# Sequence variation in a minibinder against mouse CDK5RAP1

The target was the MTTase N-terminal domain of the mouse mitochondrial tRNA methylthiotransferase CDK5RAP1.

Target sequence: RKVYLETYGCQMNVNDTEIAWSILQKSGYLRTSNLQEADVILLVTCSIREKAEQTIWNRLHQLKVLKTKRPRSRVPLRIGILGCMAERLKGEILNREKMVDLLAGPDAYRDLPRLLAVVES

Starting binder sequence: MSKLEKLIEELSEKNMSPYEMIKKIAEQARKEGYGYGIAVFRKNEEIYLTIIRRKPNERPERLFYKYDKEERKFRYLPQ

Predicted structure:
């Protein structure tokens, strides 16, 4: 399975991205820089400001096209949000944005491979 | 059984959405201190809540819950 990781905002989220990647790599994931190749797309963000949140909402709408155009011969595309935005978590994001499959805060990163496996099964 | 686990299993109110329940659960997890990770995911239009409890000198404990629309509560899923 290939993962695409996209980091938003500050250096703390860059560190979070590296931690999440290290965990997923140990589980057998490959990292890709090509969205079309990804089986999993993870947005890493910790924004609480409305403008920064709007950037995430806009990005999710762009990524939705990839889910709708996904060939049926491939595993379903999974989209997740990581970081403290997910930790301050309002399940409201999942209700509002149906293309989002997973929200995980930093203390849940070590469980990411298991969570993704459950989502994919 | 922790206060968090009791809250999750007992929380069921008319007109409370699963998202409001998740908010209350997250607030309780913060009150019980460090060591809780929370993840929410969707599978087949269902909402699932995962609690990752860090234990001293042991593997983290994972508690899975599924939102039951008819009972309007999160129900524990044994693994």
């Amino acid at each position: 399975r290939k993962v695409y990781l996209e980091t938003y905002g500050c250096q703390m989220n860059v560190n979070d991205t590296e931690i999440a990647w290290s965990i997923l790599q140990k589980s057998g994931y490959l990292r890709t820089s090509n969205l079309q190749e990804a089986d999993v797309i993870l947005l890493v963000t910790c924004s609480i400001r409305e403008k920064a949140e709007q950037t995430i909402w806009n990005r999710l709408h762009q990524l939705k096209v990839l889910k709708t155009k996904r060939p049926r011969s491939r595993v379903p595309l999974r989209i997740g949000i990581l970081g403290c935005m997910a930790e301050r978590l309002k399940g409201e994001i999942l209700n509002r944005e149906k293309m989002v499959d997973l929200l995980a805060g930093p203390d849940a990163y070590r469980d990411l491979p298991r969570l993704l496996a459950v989502v994919e099964s | 059984m922790s206060k968090l686990e009791k809250l999750i299993e007992e929380l069921s109110e008319k007109n409370m959405s699963p998202y409001e329940m998740i908010k209350k659960i997250a607030e309780q997890a913060r009150k019980e201190g460090y060591g809780y990770g929370i993840a929410v995911f969707r599978k087949n239009e269902e909402i699932y809540l995962t609690i990752i409890r860090r234990k001293p000198n042991e593997r983290p404990e994972r508690l899975f819950y599924k939102y039951d629309k008819e009972e309007r509560k999160f129900r524990y899923l044994p693994q």

All structures and binding outcomes described here were predicted by computer, not measured.

## The first strand and its approaches

The first candidate carried Phe41→Ala, in the binder's first strand, and its predicted affinity rose sharply. The phenylalanine had lain against the target's Leu102, Leu115, Val118 and Val119, whereas alanine touched only Leu115. Meanwhile, binder Tyr48 reached target Val118, and binder Thr50 gained a hydrogen bond to target Asp111. The ring had probably been too bulky for this hydrophobic patch, holding the second strand away. This candidate became the running best.

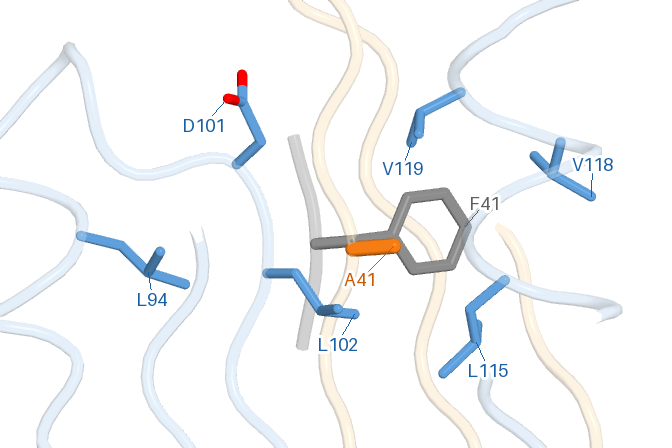
Phe41→Ala, with the old side chain gray, the new one orange and target residues blue, including Leu102, Leu115, Val118 and Val119. In every panel, a dashed line is a polar contact in that particular model; only those that persist from model to model count as bonds in the text.

A candidate combining Tyr19→Gln and Arg30→Trp in the second helix with Tyr36→His and Gly37→Ser in the following loop was predicted to bind less strongly than the running best. Gln19 kept the tyrosine's contacts with target Leu94 and Asn95 but lost Gly91, and Trp30 gave up a hydrogen bond to the backbone of target Arg88. Both new loop residues bonded through their backbones to target Glu87, apparently without making up the loss. No single mutation could be blamed.

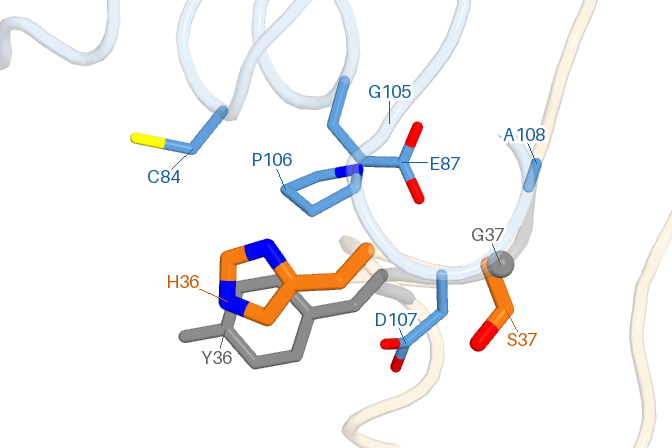
Tyr36→His and Gly37→Ser beside target Glu87, Pro106 and Asp107.

Together, Tyr36→Phe, Arg42→Lys, Ile52→Leu and Phe64→Tyr greatly weakened modelled binding. Arg42, in the binder's first strand, had hydrogen-bonded to the backbones of target Leu94, Glu97, Lys98 and Val100 and paired with Asp101. Lysine, lacking arginine's broad array of donors, kept only the bond to Lys98. Binder Phe36 also lost the loop's backbone pairing with target Asp107. These losses offered a likely explanation, since binder positions 52 and 64 retained their partners.

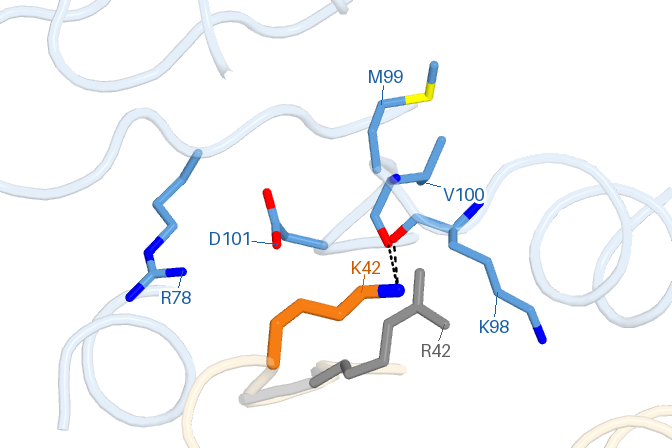
Arg42→Lys near target Lys98, Val100 and Asp101, with the old binder laid onto the new pose.

The computed effect of Lys43→Arg with Thr50→Ser, in the first and second strands, was neutral. Both conservative mutations preserved the existing chemistry: Arg43 still touched target Val119 and bonded to the backbone of Ser121, while Ser50 retained a hydroxyl and the hydrogen bond to target Asp111. Neither was carried forward.

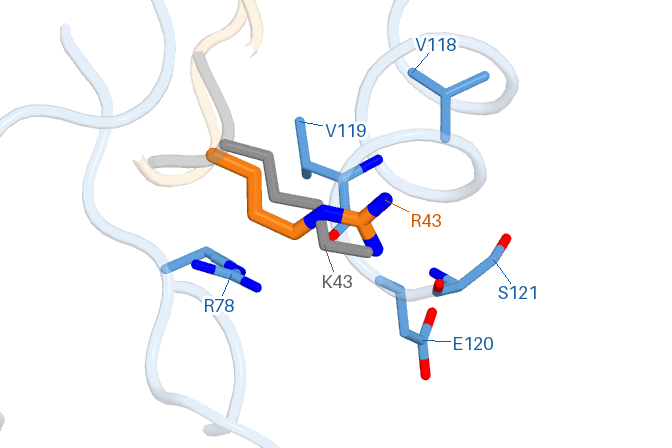
Lys43→Arg beside target Val118, Val119 and Ser121.

With Lys23→Asp introduced into the second helix, predicted affinity held steady. The lysine had made no lasting contact, whereas aspartate hydrogen-bonded to the backbones of target Gly91 and Glu92. The cost of taking water away from a carboxylate may have offset these bonds. The running best was unchanged.

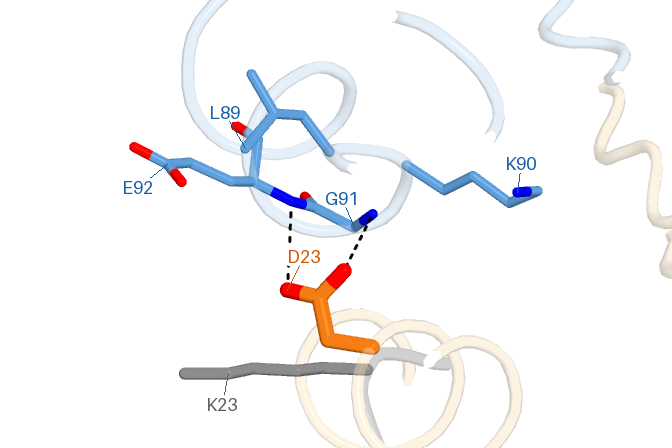
Lys23→Asp facing target Lys90, Gly91 and Glu92.

The candidate bearing Ala39→Met, Val40→Tyr, Lys43→Ser and Arg54→Glu was expected to bind far less strongly than the running best. It could not be placed reliably on the target, so only the old contacts offered clues. In the binder's first strand, Ala39 had rested on target Ala104, and Val40 had touched target Leu94 while pairing with the backbone of Leu103. Larger residues may have crowded this seam, and glutamate at binder position 54 put a negative charge where arginine had formed a salt bridge with target Asp107.

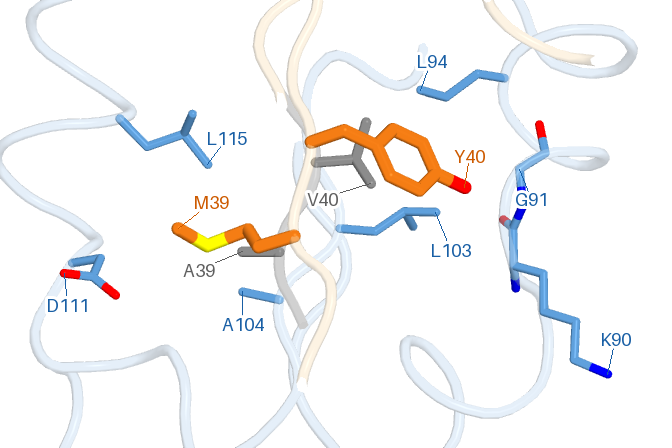
Val40→Tyr and Ala39→Met with target Leu94, Leu103, Ala104 and Leu115.

Gly37→Ser and Lys43→Ile, at opposite ends of the first strand, severely weakened predicted binding. Ser37 gained a hydrogen bond to target Glu87, and Ile43 lay against target Val118 and Val119 without bonding to Ser121. Elsewhere, binder Ile38 lost its backbone pairing with target Gly105, and binder Ala41 left target Leu115. A side chain at position 37 may have disturbed the strand's seating, although the two mutations were not separated.

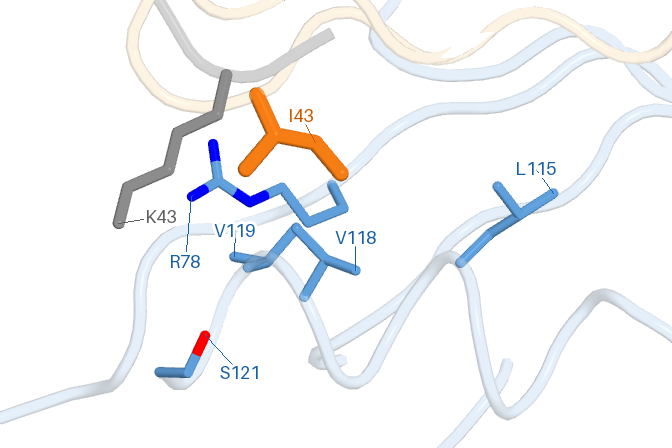
Lys43→Ile near target Val118, Val119 and Ser121.

## The sheet face and the neighbouring loop

Thr50→Asn with Phe64→Tyr, in the second and third strands, was computed to be unfavorable for binding. Asn50 kept the hydrogen bond to target Asp111 but lost threonine's packing against it. Tyr64 rested on target Arg114 as phenylalanine had, while binder Arg62 lost contact with that residue. These modest changes did not clearly explain the decline.

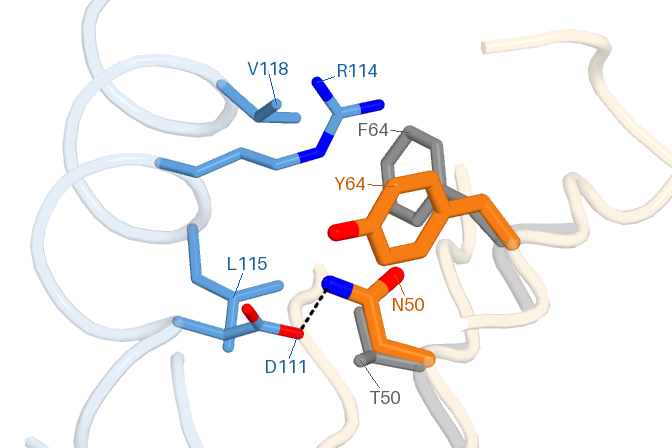
Thr50→Asn and Phe64→Tyr opposite target Asp111, Arg114 and Leu115.

When Thr50→Lys was introduced alone, modelled affinity fell. Lysine replaced the hydrogen bond to target Asp111 with a salt bridge, but it also brought a positive charge close to target Arg114. Repulsion and the cost of confining a long side chain plausibly outweighed the new ion pair.

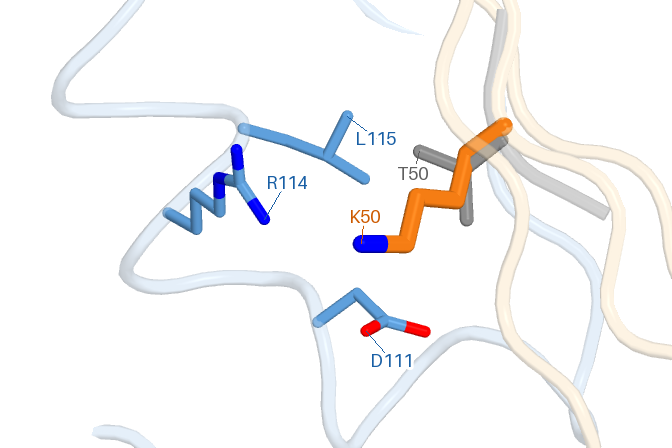
Thr50→Lys beside target Asp111, Arg114 and Leu115.

In the prediction, the candidate with Ile22→His and Gly37→Ile seemed to bind much less strongly than the running best. No dependable bound arrangement emerged. Binder Ile22 had only grazed target Leu94, and binder Gly37 had only brushed target Asp107 and Ala108. A branched residue may not have fitted where glycine had, but the more polar histidine in the helix could also have contributed.

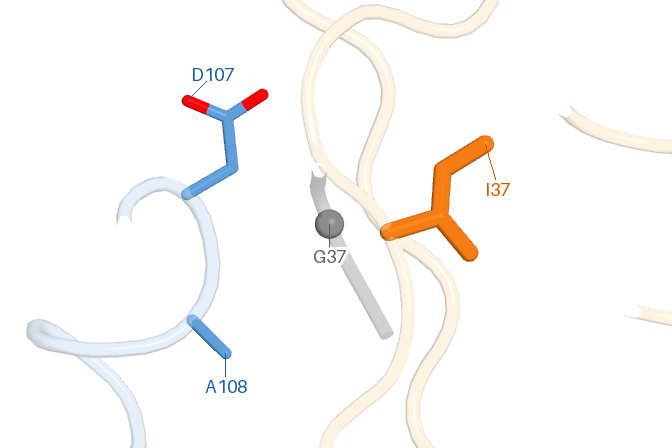
Gly37→Ile with target Asp107 and Ala108.

The combination of Gly35→Asn, Tyr36→Arg, Arg42→Phe and Thr50→Arg weakened computed binding. The binder took up a different position altogether. Phe42 lacked arginine's bonds to the target loop around Lys98 and instead paired with the backbones of target Leu103 and Gly105. Binder Arg50 met target Leu94 rather than Asp111, and binder Arg36 lay on target Pro76 rather than Pro106 and Asp107. Replacing several anchoring residues at once probably allowed the shift.

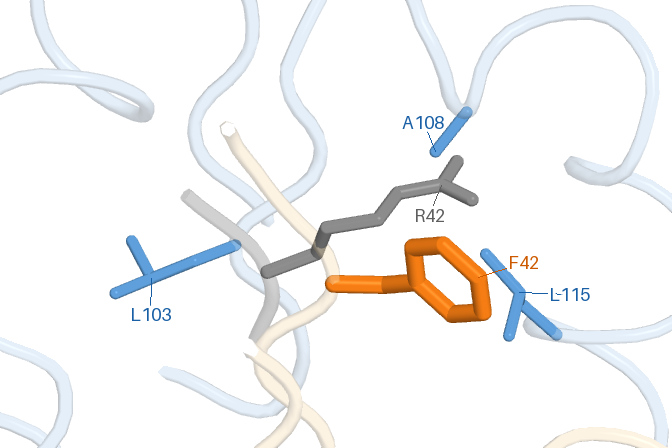
Arg42→Phe near target Leu103, Ala108 and Leu115, with the old binder laid onto the new pose.

The predicted effect of Ile52→Val with Phe64→Tyr was favorable, and this candidate became the running best. In the second strand, the shorter valine touched target Asp107 as well as Ala108. Tyr64 stayed on target Arg114 and added a hydrogen bond to Asp111, while binder Thr50 lost its own. Because Tyr64 had also appeared in two poorer candidates, a closer fit of valine was a reasonable inference, though neither mutation was tested alone.

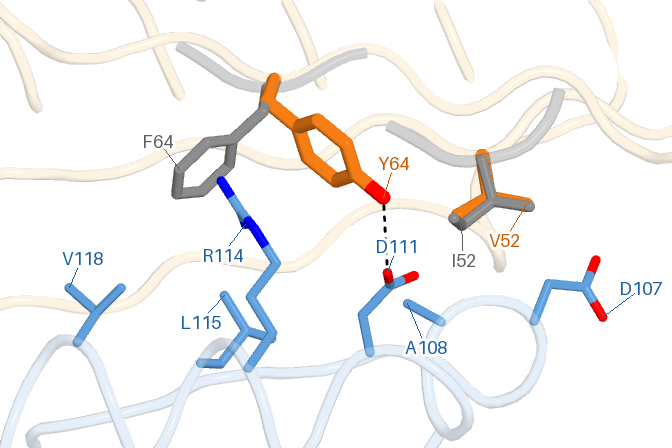
Ile52→Val and Phe64→Tyr opposite target Asp107, Ala108, Asp111 and Arg114.

## The second helix, loop and paired strand

With Tyr19→Asn, Ile22→Tyr, Lys23→Thr and Tyr36→His introduced, expected affinity fell. Asn19 hydrogen-bonded to target Asn95 but no longer covered Leu94, which binder Tyr22 now reached. Thr23 remained marginal to the interface, and His36 kept its backbone bond to target Asp107 but lost packing on Cys84 and Glu87. Reduced coverage at the two former tyrosines may have been responsible.

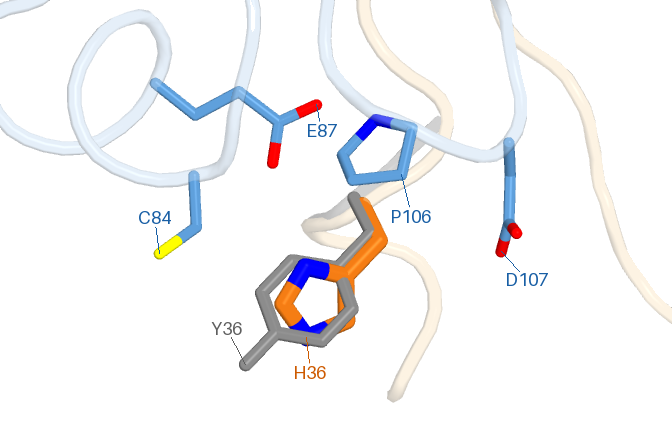
Tyr36→His among target Cys84, Glu87, Pro106 and Asp107.

The candidate carrying Arg30→Lys, Val40→Pro, Ala41→Met and Thr50→Ser was predicted to bind far less strongly than the running best. Met41 touched target Leu102, Leu115, Val118 and Val119, as the original phenylalanine had, and may have restored the crowding. Pro40 kept a backbone bond to target Leu103, although proline generally suits strands poorly. Binder Lys30 lost target Glu87, Ser50 lost target Asp111, and the binder's unchanged Tyr36 came away from target Pro106 and Asp107, so the cause may have been shared.

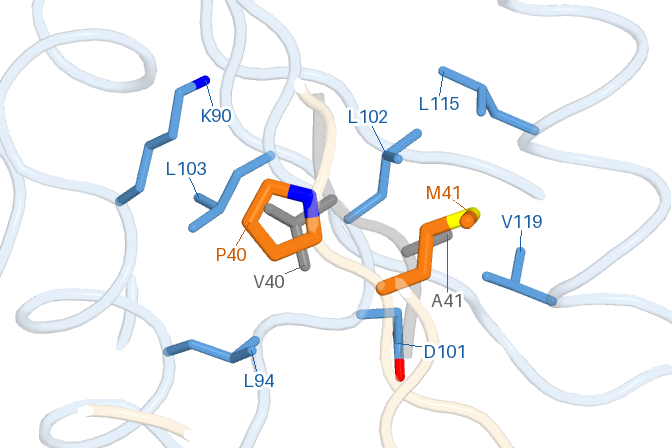
Val40→Pro and Ala41→Met with target Leu94, Leu102, Leu103 and Leu115.

Lys23→Ser with Lys43→Leu weakened modelled binding. Ser23 gained a hydrogen bond to the backbone of target Gly91 and touched Lys90, but binder Ile22 and Ile38 both lost their packing on that lysine. Leu43 left target Val119 and Ser121 for Arg78, a charged neighbour for a nonpolar side chain. Either rearrangement could have accounted for the result.

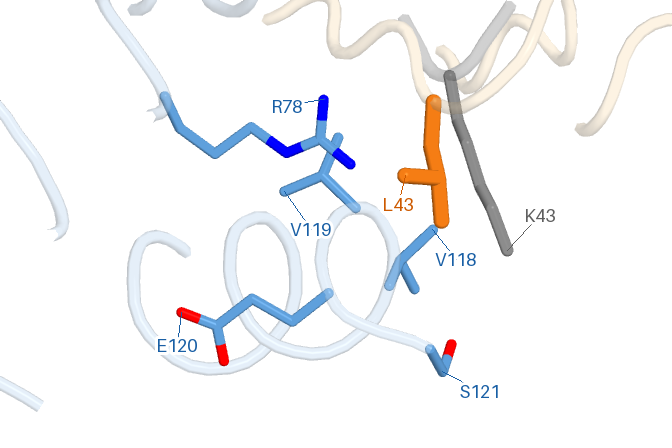
Lys43→Leu near target Arg78, Val119 and Ser121.

Taken together, Lys23→Asp, Tyr36→Pro, Ile51→Leu and the reversion Tyr64→Phe were computed to favor binding, and all four entered the running best. Asp23 again bonded to the backbones of target Gly91 and Glu92. Pro36 kept the packing on target Glu87, Pro106 and Asp107 and the backbone pairing with Asp107, while binder Ile38 gained a backbone hydrogen bond to target Glu87. Leu51, like the isoleucine before it, made no lasting contact, and Phe64 gave up the bond to target Asp111. Since Asp23 alone had earlier been neutral, stiffening of the loop by proline was a plausible but unproven explanation.

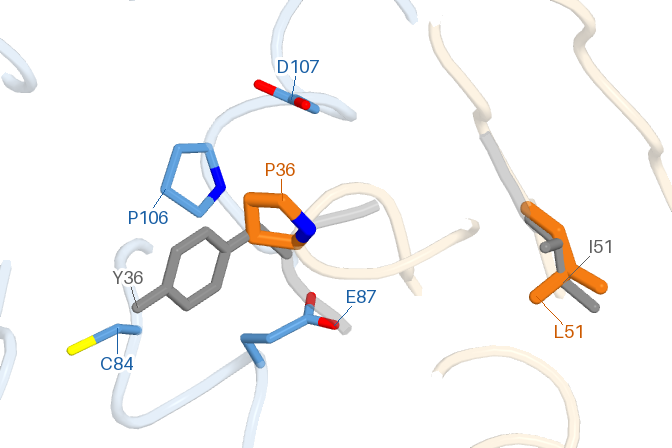
Tyr36→Pro and Ile51→Leu, shown with target Cys84, Glu87, Pro106 and Asp107.

With Lys43→Ala introduced, predicted affinity stayed level. Alanine still touched target Val119 but lost both the packing and the hydrogen bond at Ser121. Those contacts therefore seemed to contribute little, and their loss was unlikely to explain the earlier declines involving this position. The running best kept its lysine.

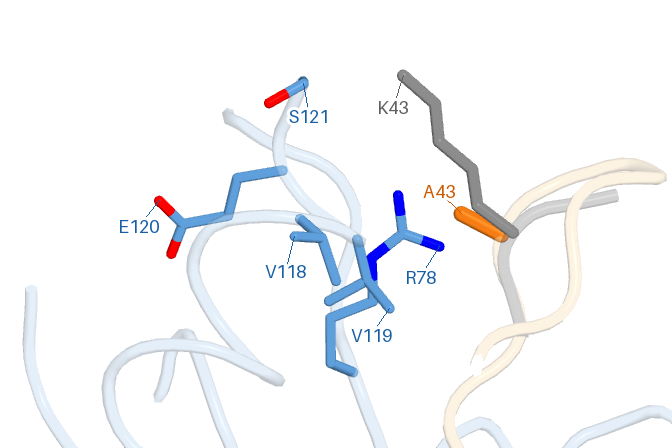
Lys43→Ala beside target Val119 and Ser121.

The candidate with Ala39→Ile and Arg54→Lys was expected to bind much less strongly than the running best. Lys54 preserved the salt bridge to target Asp107. Ile39 reached beyond target Ala104 to Ala108, Asp111 and Leu115, while the binder's helix lost contacts with target Lys90, Gly91 and Glu92. This suggested that isoleucine acted as a wedge, adding local contacts at the expense of the wider fit, although it was not tested alone.

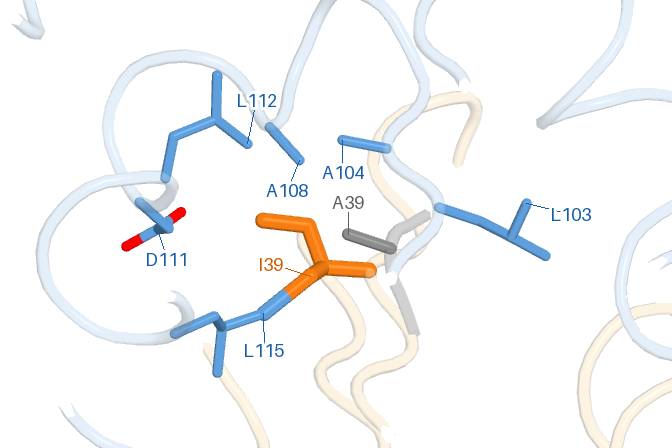
Ala39→Ile among target Ala104, Ala108, Asp111 and Leu115.

## The interface as a whole

The best design overall differed from the start by Lys23→Asp, Tyr36→Pro, Phe41→Ala, Ile51→Leu and Ile52→Val. It was predicted to bind far more strongly, through a confidently modelled interface.

Final binder sequence: MSKLEKLIEELSEKNMSPYEMIDKIAEQARKEGYGPGIAVARKNEEIYLTLVRRKPNERPERLFYKYDKEERKFRYLPQ

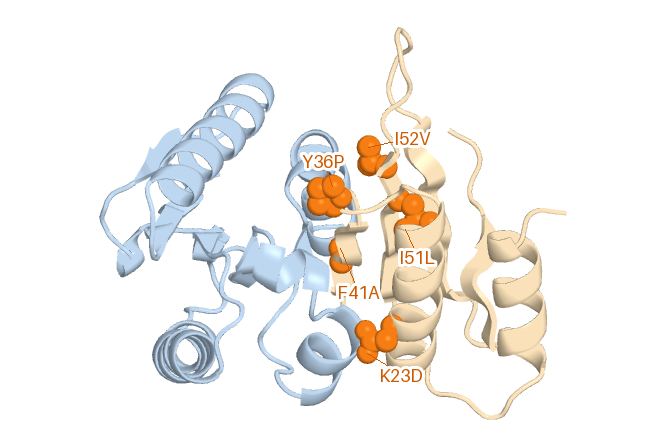
The final complex, with the target pale blue, the binder pale orange and the side chains that differ from the start as orange spheres.

The predictions favored a binder whose backbone lay close along the target, with binder positions 36, 38, 40 and 42 hydrogen-bonded to target Asp107, Gly105, Leu103 and Asp101, respectively. Small side chains suited the positions between them: alanine at 41 most clearly and, on the evidence of combined mutations, glycine at 37 and alanine at 39. Proline or tyrosine suited position 36, valine suited 40, and arginine at 42 supplied donors to the target backbone around Leu94 and Val100.

Around that strand, the favored binder placed Tyr19 against target Leu94 and Asn95, a compact valine at 52 over target Ala108, and an aromatic ring at 64 on target Arg114. A small hydroxyl-bearing residue at 50 faced target Asp111, while binder Arg30, Arg54 and Arg62 formed salt bridges with target Glu87, Asp107 and Asp111. Binder position 43 tolerated lysine, arginine or alanine. The predictions argued against bulk at 37, 39 and 41, replacement of Arg42, and a long, positively charged side chain at 50, even where these created new contacts.